# Substitutions in a minibinder against ribosome-binding factor A

Target, bacterial ribosome-binding factor A: MPPDSRRPDRVAEAIREAVATFLAEGVKDPRVTGLVTVTGVDVTRDLRHARVFVSVMGSDAERAATMEGLASVAGYLRAKLGRVLRLRVTPELEFRFDASIAHAARIDTLLEQVRAGRKGTDGTDG

Starting binder, 68 residues: DPELERLMQEALDVLRRIKDEGLSPGESKRLIQEAMSKMLSFFKRNGKSAVELSEALHAVQLIFAAEQ

Predicted complex (target, then binder):
Amino acid sequence: MPPDSRRPDRVAEAIREAVATFLAEGVKDPRVTGLVTVTGVDVTRDLRHARVFVSVMGSDAERAATMEGLASVAGYLRAKLGRVLRLRVTPELEFRFDASIAHAARIDTLLEQVRAGRKGTDGTDG
Amino acid sequence: DPELERLMQEALDVLRRIKDEGLSPGESKRLIQEAMSKMLSFFKRNGKSAVELSEALHAVQLIFAAEQ
């Protein structure tokens, strides 16, 4: 009987689905104003904690406000998740900023230095 | 999928408009929610997961960020 080492991953996938739906339906907190997407979810092995990584557009001030707004609704979302996913123990949710968009801009700067700025294909016959 | 491509382009145009016109946070929220709602409806009608929706929206974010 193999251990279920993939249960945290399956719970993370379910949380990601539910959070993506919640964000797309619109977060009512007025501090959440920009485009927010879930980029990843990590769940601890004991299933008690989940880190929800989000990408947030906007200035540093707008990002900070958005993260405060998401933190304010985390408890509400956790309760909703418990009912929708039918979990006996629902992980506590912590939203974390994902800096991948900032990394993309930095990568574009580096590419500009080497003048490589391709969008996947540059017209080569190959 | 041509409809998905059109909706992603619309979302990208919303982000461009917000920046170019300097829209207020309230108007920005409204326009973004409209674009996301259209994409959510598309994904629901086509039996696609919200994770796929999130990936499409994240791609829009990355394209927009690369333009800056």

The binder's second helix lies against target A24 and the V27 to L35 stretch that follows. Its third helix runs from target R16 and E17 across strand residues T37, S55 and M57 to I101. Target L35 receives side chains from all three binder helices.

Nothing here is measured: the structures are predicted, and each effect on binding is a computational judgment of the modelled interface. Every step modifies the parent sequence, the best design so far. Substitutions are always in the binder, and target residues are labelled as such.

## 1. Position 32

I to Y at position 32 is predicted to diminish binding sharply. I32 rests on target G34 and L35. Tyrosine keeps both and reaches target T33, but K29 stops packing there and Q61 loses its hydrogen bond to the target S55 backbone. The larger ring may displace its neighbours.

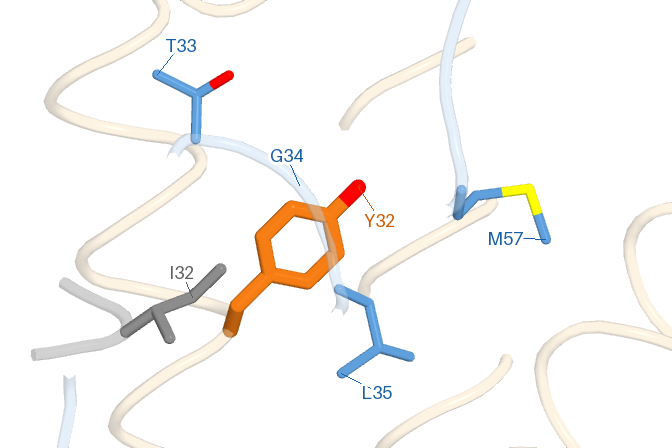
I to Y at position 32 beside target T33, G34 and L35, with the old side chain gray, the new one orange and target residues blue. Each close-up shows one of several predicted models, with close polar atoms joined by dashes; the description keeps to bonds found in a majority of the models.

## 2. Position 29

K to M at position 29 ranks far worse. K29 hydrogen-bonds to the backbone of target V27, D29 and V32, a loop whose carbonyls suit an ammonium group. Methionine cannot donate such bonds, which may be why the variant has no reliable placement on the target.

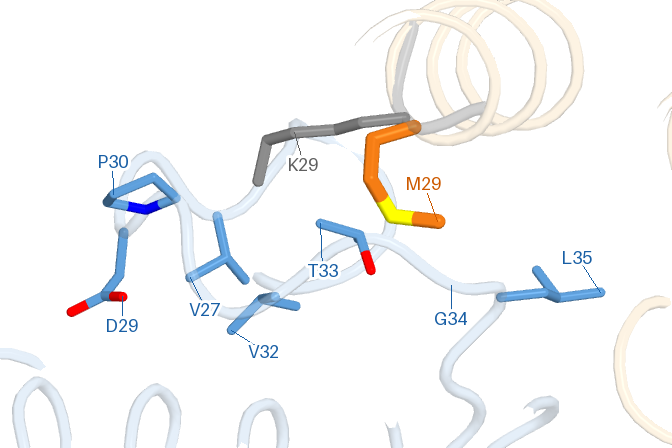
K to M at position 29, overlaid on the parent pose near target V27, D29 and V32.

## 3. Position 36

M to K at position 36 is predicted to boost binding and enters the parent sequence. M36 lies against target A24 and L35. Lysine keeps the latter contact and hydrogen-bonds to the target L23 backbone. That polar link apparently outweighs the loss of the V51 backbone bond to target E17.

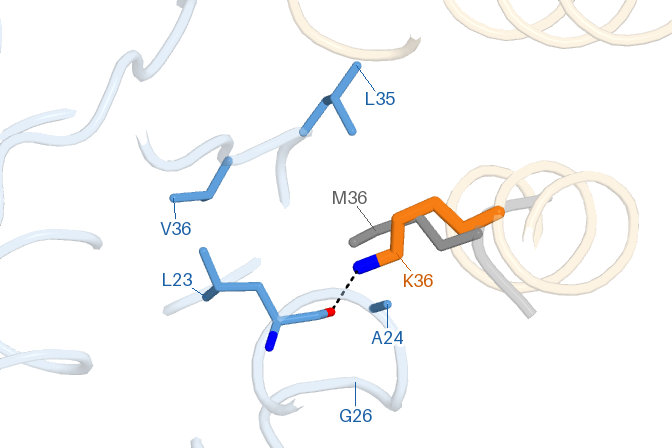
M to K at position 36, with target L23, A24 and L35.

## 4. Positions 29 and 53

K to Q at position 29, with L to F at position 53, comes out far behind in the prediction. F53 sits more fully against target A24, but Q29 only grazes target V32 and T33. P25 leaves target T33, and Q33 loses a bond to the target A24 backbone. Losing the lysine's loop bonds is the likely cause, although the substitutions are not separated.

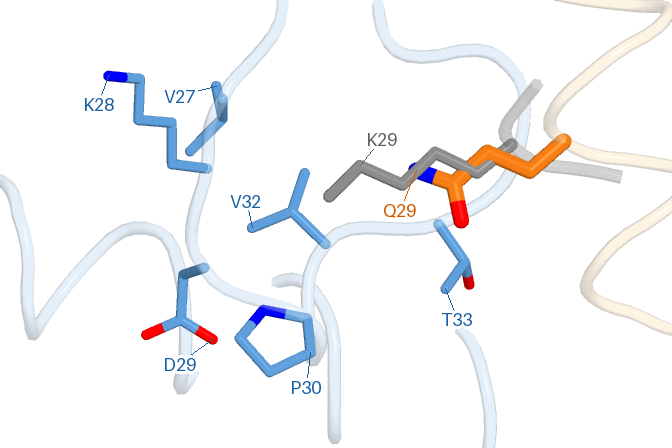
K to Q at position 29, with target V27, D29, V32 and T33.

## 5. Positions 64 and 67

F to Y at position 64 and E to K at position 67 together rank about level with the parent sequence, which stays. Either ring rests on target M57, and neither residue at 67 holds a steady contact, so the added hydroxyl and reversed charge seem to find no partner.

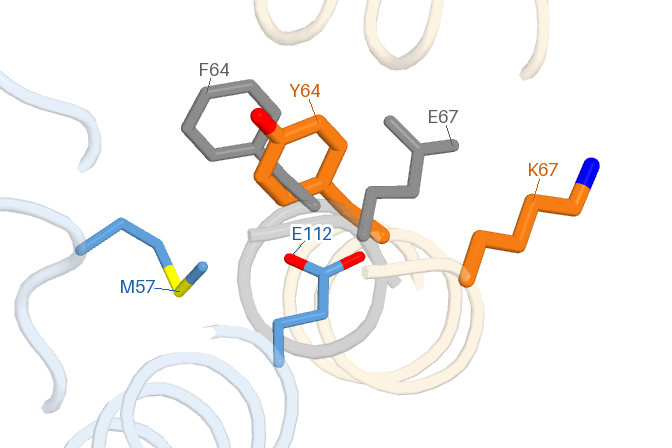
F to Y at position 64 and E to K at position 67, with target M57 and E112.

## 6. Position 58

H to F at position 58 leaves predicted binding essentially unchanged and is not kept. Histidine hydrogen-bonds to target T37 and touches target T39, while phenylalanine lies against target T39, S55 and I101. New packing may offset the lost bond.

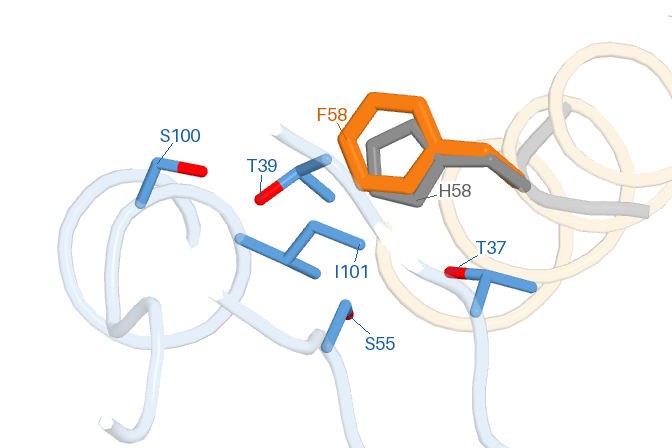
H to F at position 58 among target T37, T39, S55 and I101.

## 7. Position 62

L to R at position 62 ranks about the same, so the leucine stays. L62 has no steady contact in this parent, whereas arginine reaches target I101. K36 and Q61 gain packing on target A24 and S55 respectively, but F64 leaves target M57, and the changes appear to cancel.

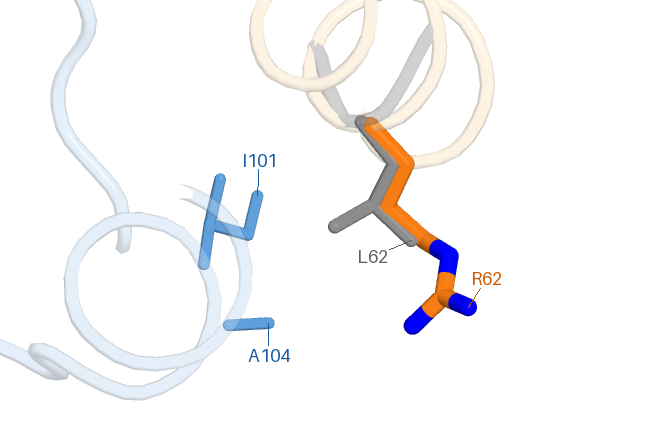
L to R at position 62, with target I101 and A104.

## 8. Position 15

L to A at position 15 is predicted to destabilize the complex. L15 helps cover target L35. Alanine touches target M57 instead, while Q61 shifts packing from target M57 to S55. A methyl group is probably too small to complete the hydrophobic cluster around target L35.

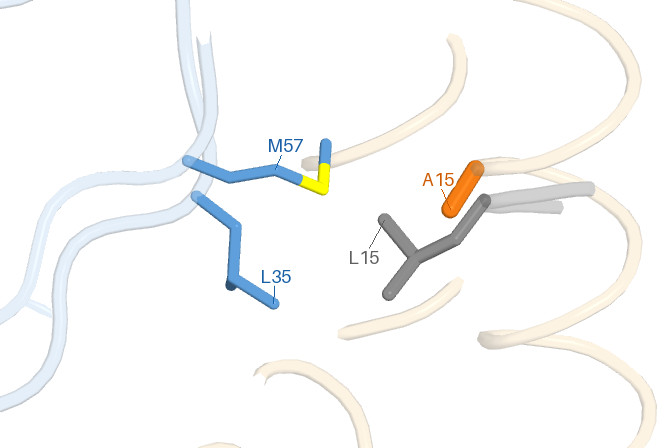
L to A at position 15, with target L35 and M57.

## 9. Positions 28 and 66

With S to L at position 28 and A to G at position 66, the design ranks worse. L28 settles on target T33, which serine only brushes, but P25 loses its contact there. Position 66 has no steady target contact either way. Leucine may crowd out the proline, or glycine may loosen the third helix.

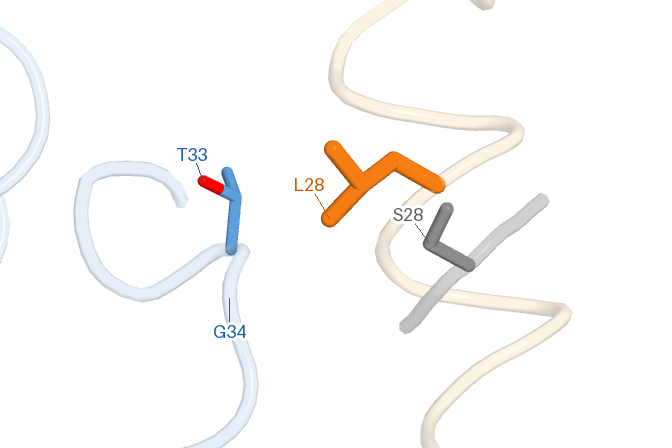
S to L at position 28, with target T33 and G34.

## 10. Positions 53 and 61

L to F at position 53 plus Q to L at position 61 is predicted to diminish binding greatly. Q61 hydrogen-bonds to target T37 and the backbone of target L35 and S55. Leucine packs in the same area without those bonds, and H58 also lets go of target T37. Gains elsewhere, including F53 against target A20 and A24, seem unable to replace this polar network.

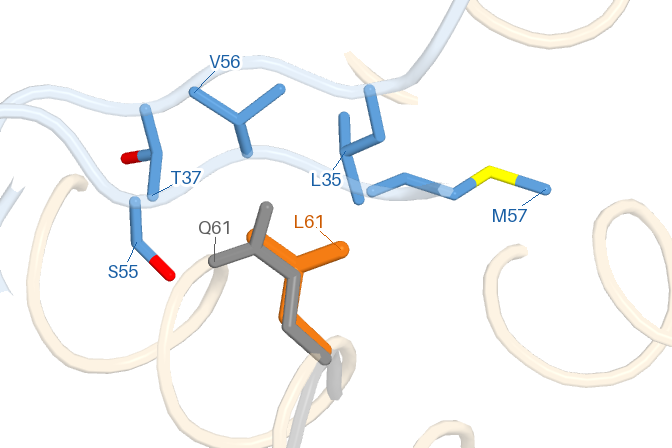
Q to L at position 61 near target L35, T37 and S55, with the parent overlaid on the new pose.

## 11. Positions 25 and 36

P to I at position 25 and K to L at position 36 come out far behind in the prediction, with no dependable bound arrangement. In the parent, P25 rests on target T33 and K36 bonds to the target L23 backbone. Leucine cannot make that bond, and replacing proline may alter the start of the second helix. Either could contribute.

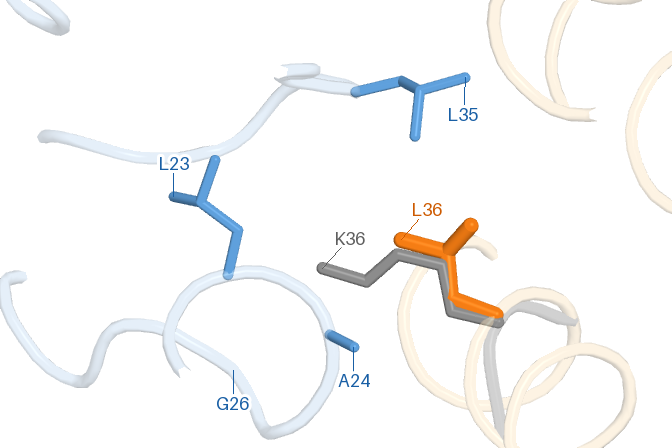
K to L at position 36, overlaid on the parent pose near target L23, A24 and L35.

## 12. Position 65

A to S at position 65 makes no clear difference to the ranking and is set aside. Alanine skims target M57, and serine adds only glancing contact with target A105 and D108. Its hydroxyl finds no steady hydrogen bond.

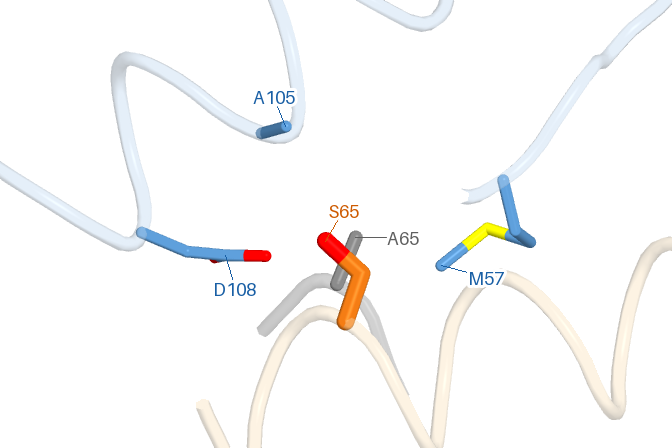
A to S at position 65, with target M57, A105 and D108.

## 13. Positions 40 and 51

L to T at position 40, with V to R at position 51, is predicted to destabilize the complex severely. In the parent, L40 covers target A24 and V51 lies against target R16 and E17. Threonine offers less hydrophobic surface, and arginine may be repelled by target R16, but the variant's pose is too uncertain to confirm either idea.

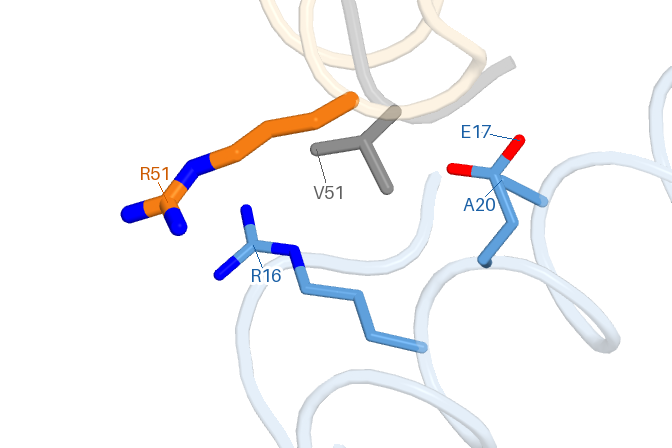
V to R at position 51, overlaid on the parent pose near target R16, E17 and A20.

## 14. Positions 50 and 62

A to S at position 50 and L to D at position 62 rank far worse, and no trustworthy pose emerges. A50 fits against target A20 and T21, with its backbone bonded to target E17, while L62 has no steady partner. Burying a hydroxyl may be costly, or aspartate may weaken the helix. The contacts cannot settle this.

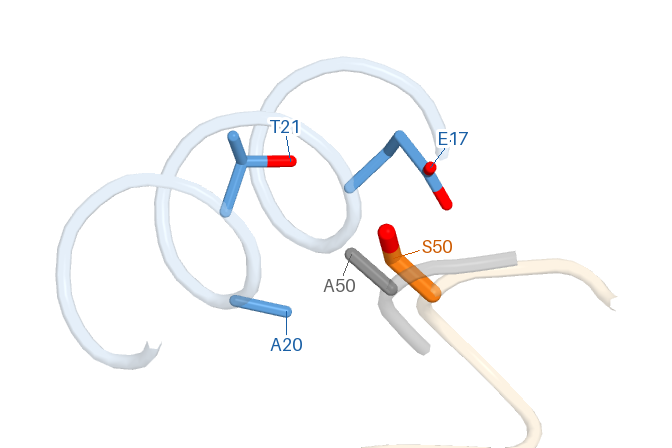
A to S at position 50, overlaid on the parent pose near target E17, A20 and T21.

## 15. Position 68

Q to S at position 68 comes out even in the prediction and is not adopted. Neither residue engages the target steadily, as might be expected at a loose chain end.

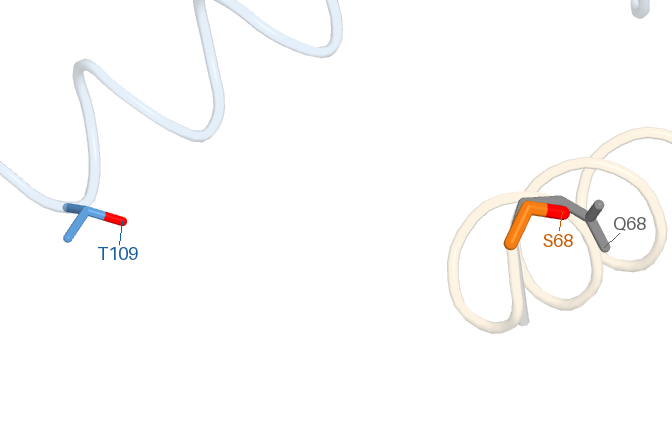
Q to S at position 68, with target T109.

## 16. Position 15

L to F at position 15 is predicted to diminish binding. Both side chains rest on target L35, so the contacts alone do not explain the drop. Since alanine also ranks worse, the site may prefer leucine's size and shape.

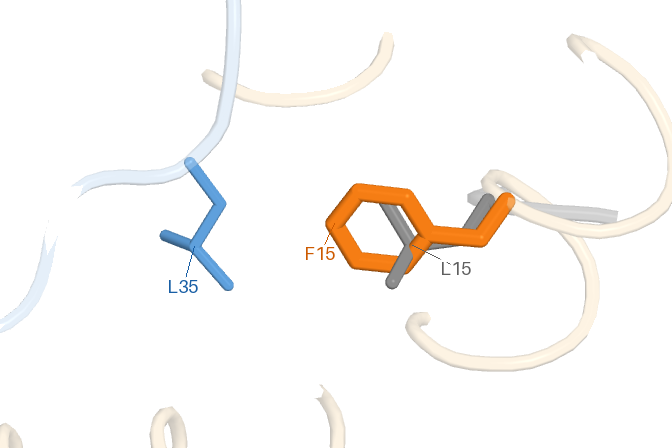
L to F at position 15, with target L35.

## 17. Positions 54 and 62

S to N at position 54 and L to K at position 62 are predicted to stabilize the complex, and both join the parent sequence. N54 keeps serine's bond to the target V38 backbone and adds packing on target T37 and V38. K62 and A65 meet target I101, and E55 forms a salt bridge with target R16. These gains seem to outweigh V51 leaving target R16 and H58 leaving target T39. Neither substitution is tested alone, so the credit belongs to the pair.

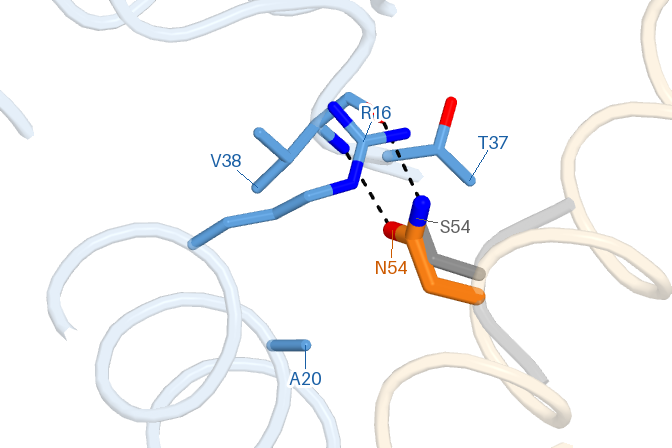
S to N at position 54, with target R16, T37 and V38.

## 18. Positions 29 and 57

K to F at position 29 plus L to M at position 57 ranks far worse. F29 retains contact with target T33 but loses the loop hydrogen bonds. The methionine keeps target L35 and adds target T37, while P25 leaves target T33 and K36 leaves target L35. The result fits a need for lysine at 29, though position 57 may contribute.

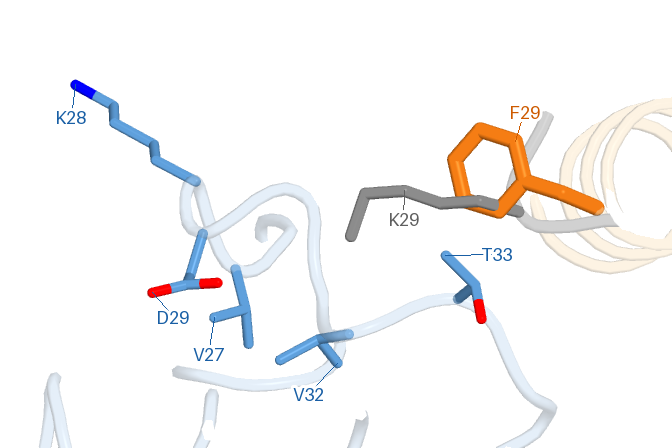
K to F at position 29, with target V27, D29, V32 and T33.

## 19. Positions 57 and 61

L to I at position 57 and Q to L at position 61 fall far behind in the prediction. I57 keeps target L35 and adds target T37. L61 touches target L35 and M57 but forms none of glutamine's hydrogen bonds, and A65 leaves target I101. As in step 10, packing seems a poor replacement for those bonds, although L61 is never tested alone.

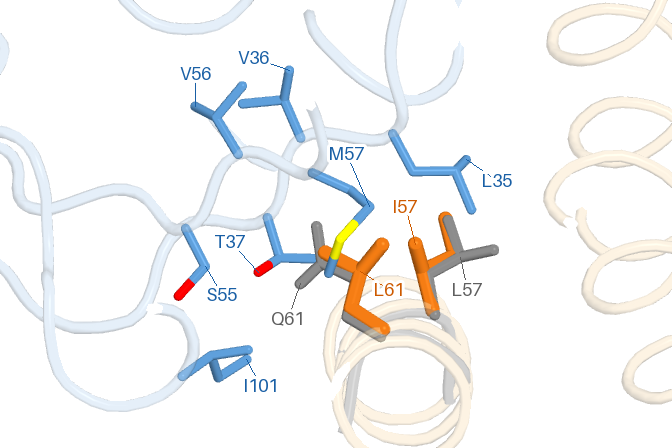
Q to L at position 61 and L to I at position 57, with target L35, T37, S55 and M57.

## The resulting design and the target's preferences

The best design comes from step 17: DPELERLMQEALDVLRRIKDEGLSPGESKRLIQEAKSKMLSFFKRNGKSAVELNEALHAVQKIFAAEQ

It carries M to K at position 36, S to N at position 54 and L to K at position 62. It ranks far better than the start, and its interface is predicted with confidence.

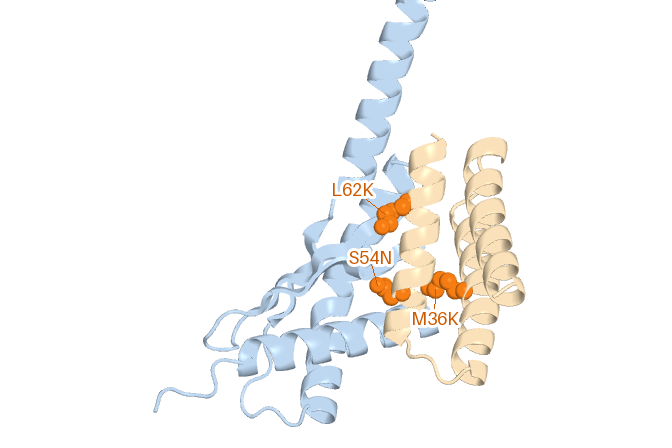
The whole final complex, with the target pale blue, the binder pale orange and side chains that differ from the start as orange spheres.

The predictions favor a binder that hydrogen-bonds to exposed target backbone around a hydrophobic centre. Lysine at 29 serves the loop at target V27, D29 and V32, and lysine at 36 reaches target L23. Glutamine at 61 links target L35, T37 and S55. Asparagine at 54, bonded to target V38, is favored together with lysine at 62 against target I101, in a design where E55 pairs with target R16.

Medium-sized aliphatic side chains at 15, 32 and 57 surround target L35, while P25, L40, A50 and V51 supply nonpolar contacts nearby. Positions 58, 64, 65, 67 and 68 tolerate the substitutions tried. The predictions argue against aromatic rings at 15 or 32, alanine at 15, and above all trading the hydrogen bonds at 29 or 61 for hydrophobic bulk.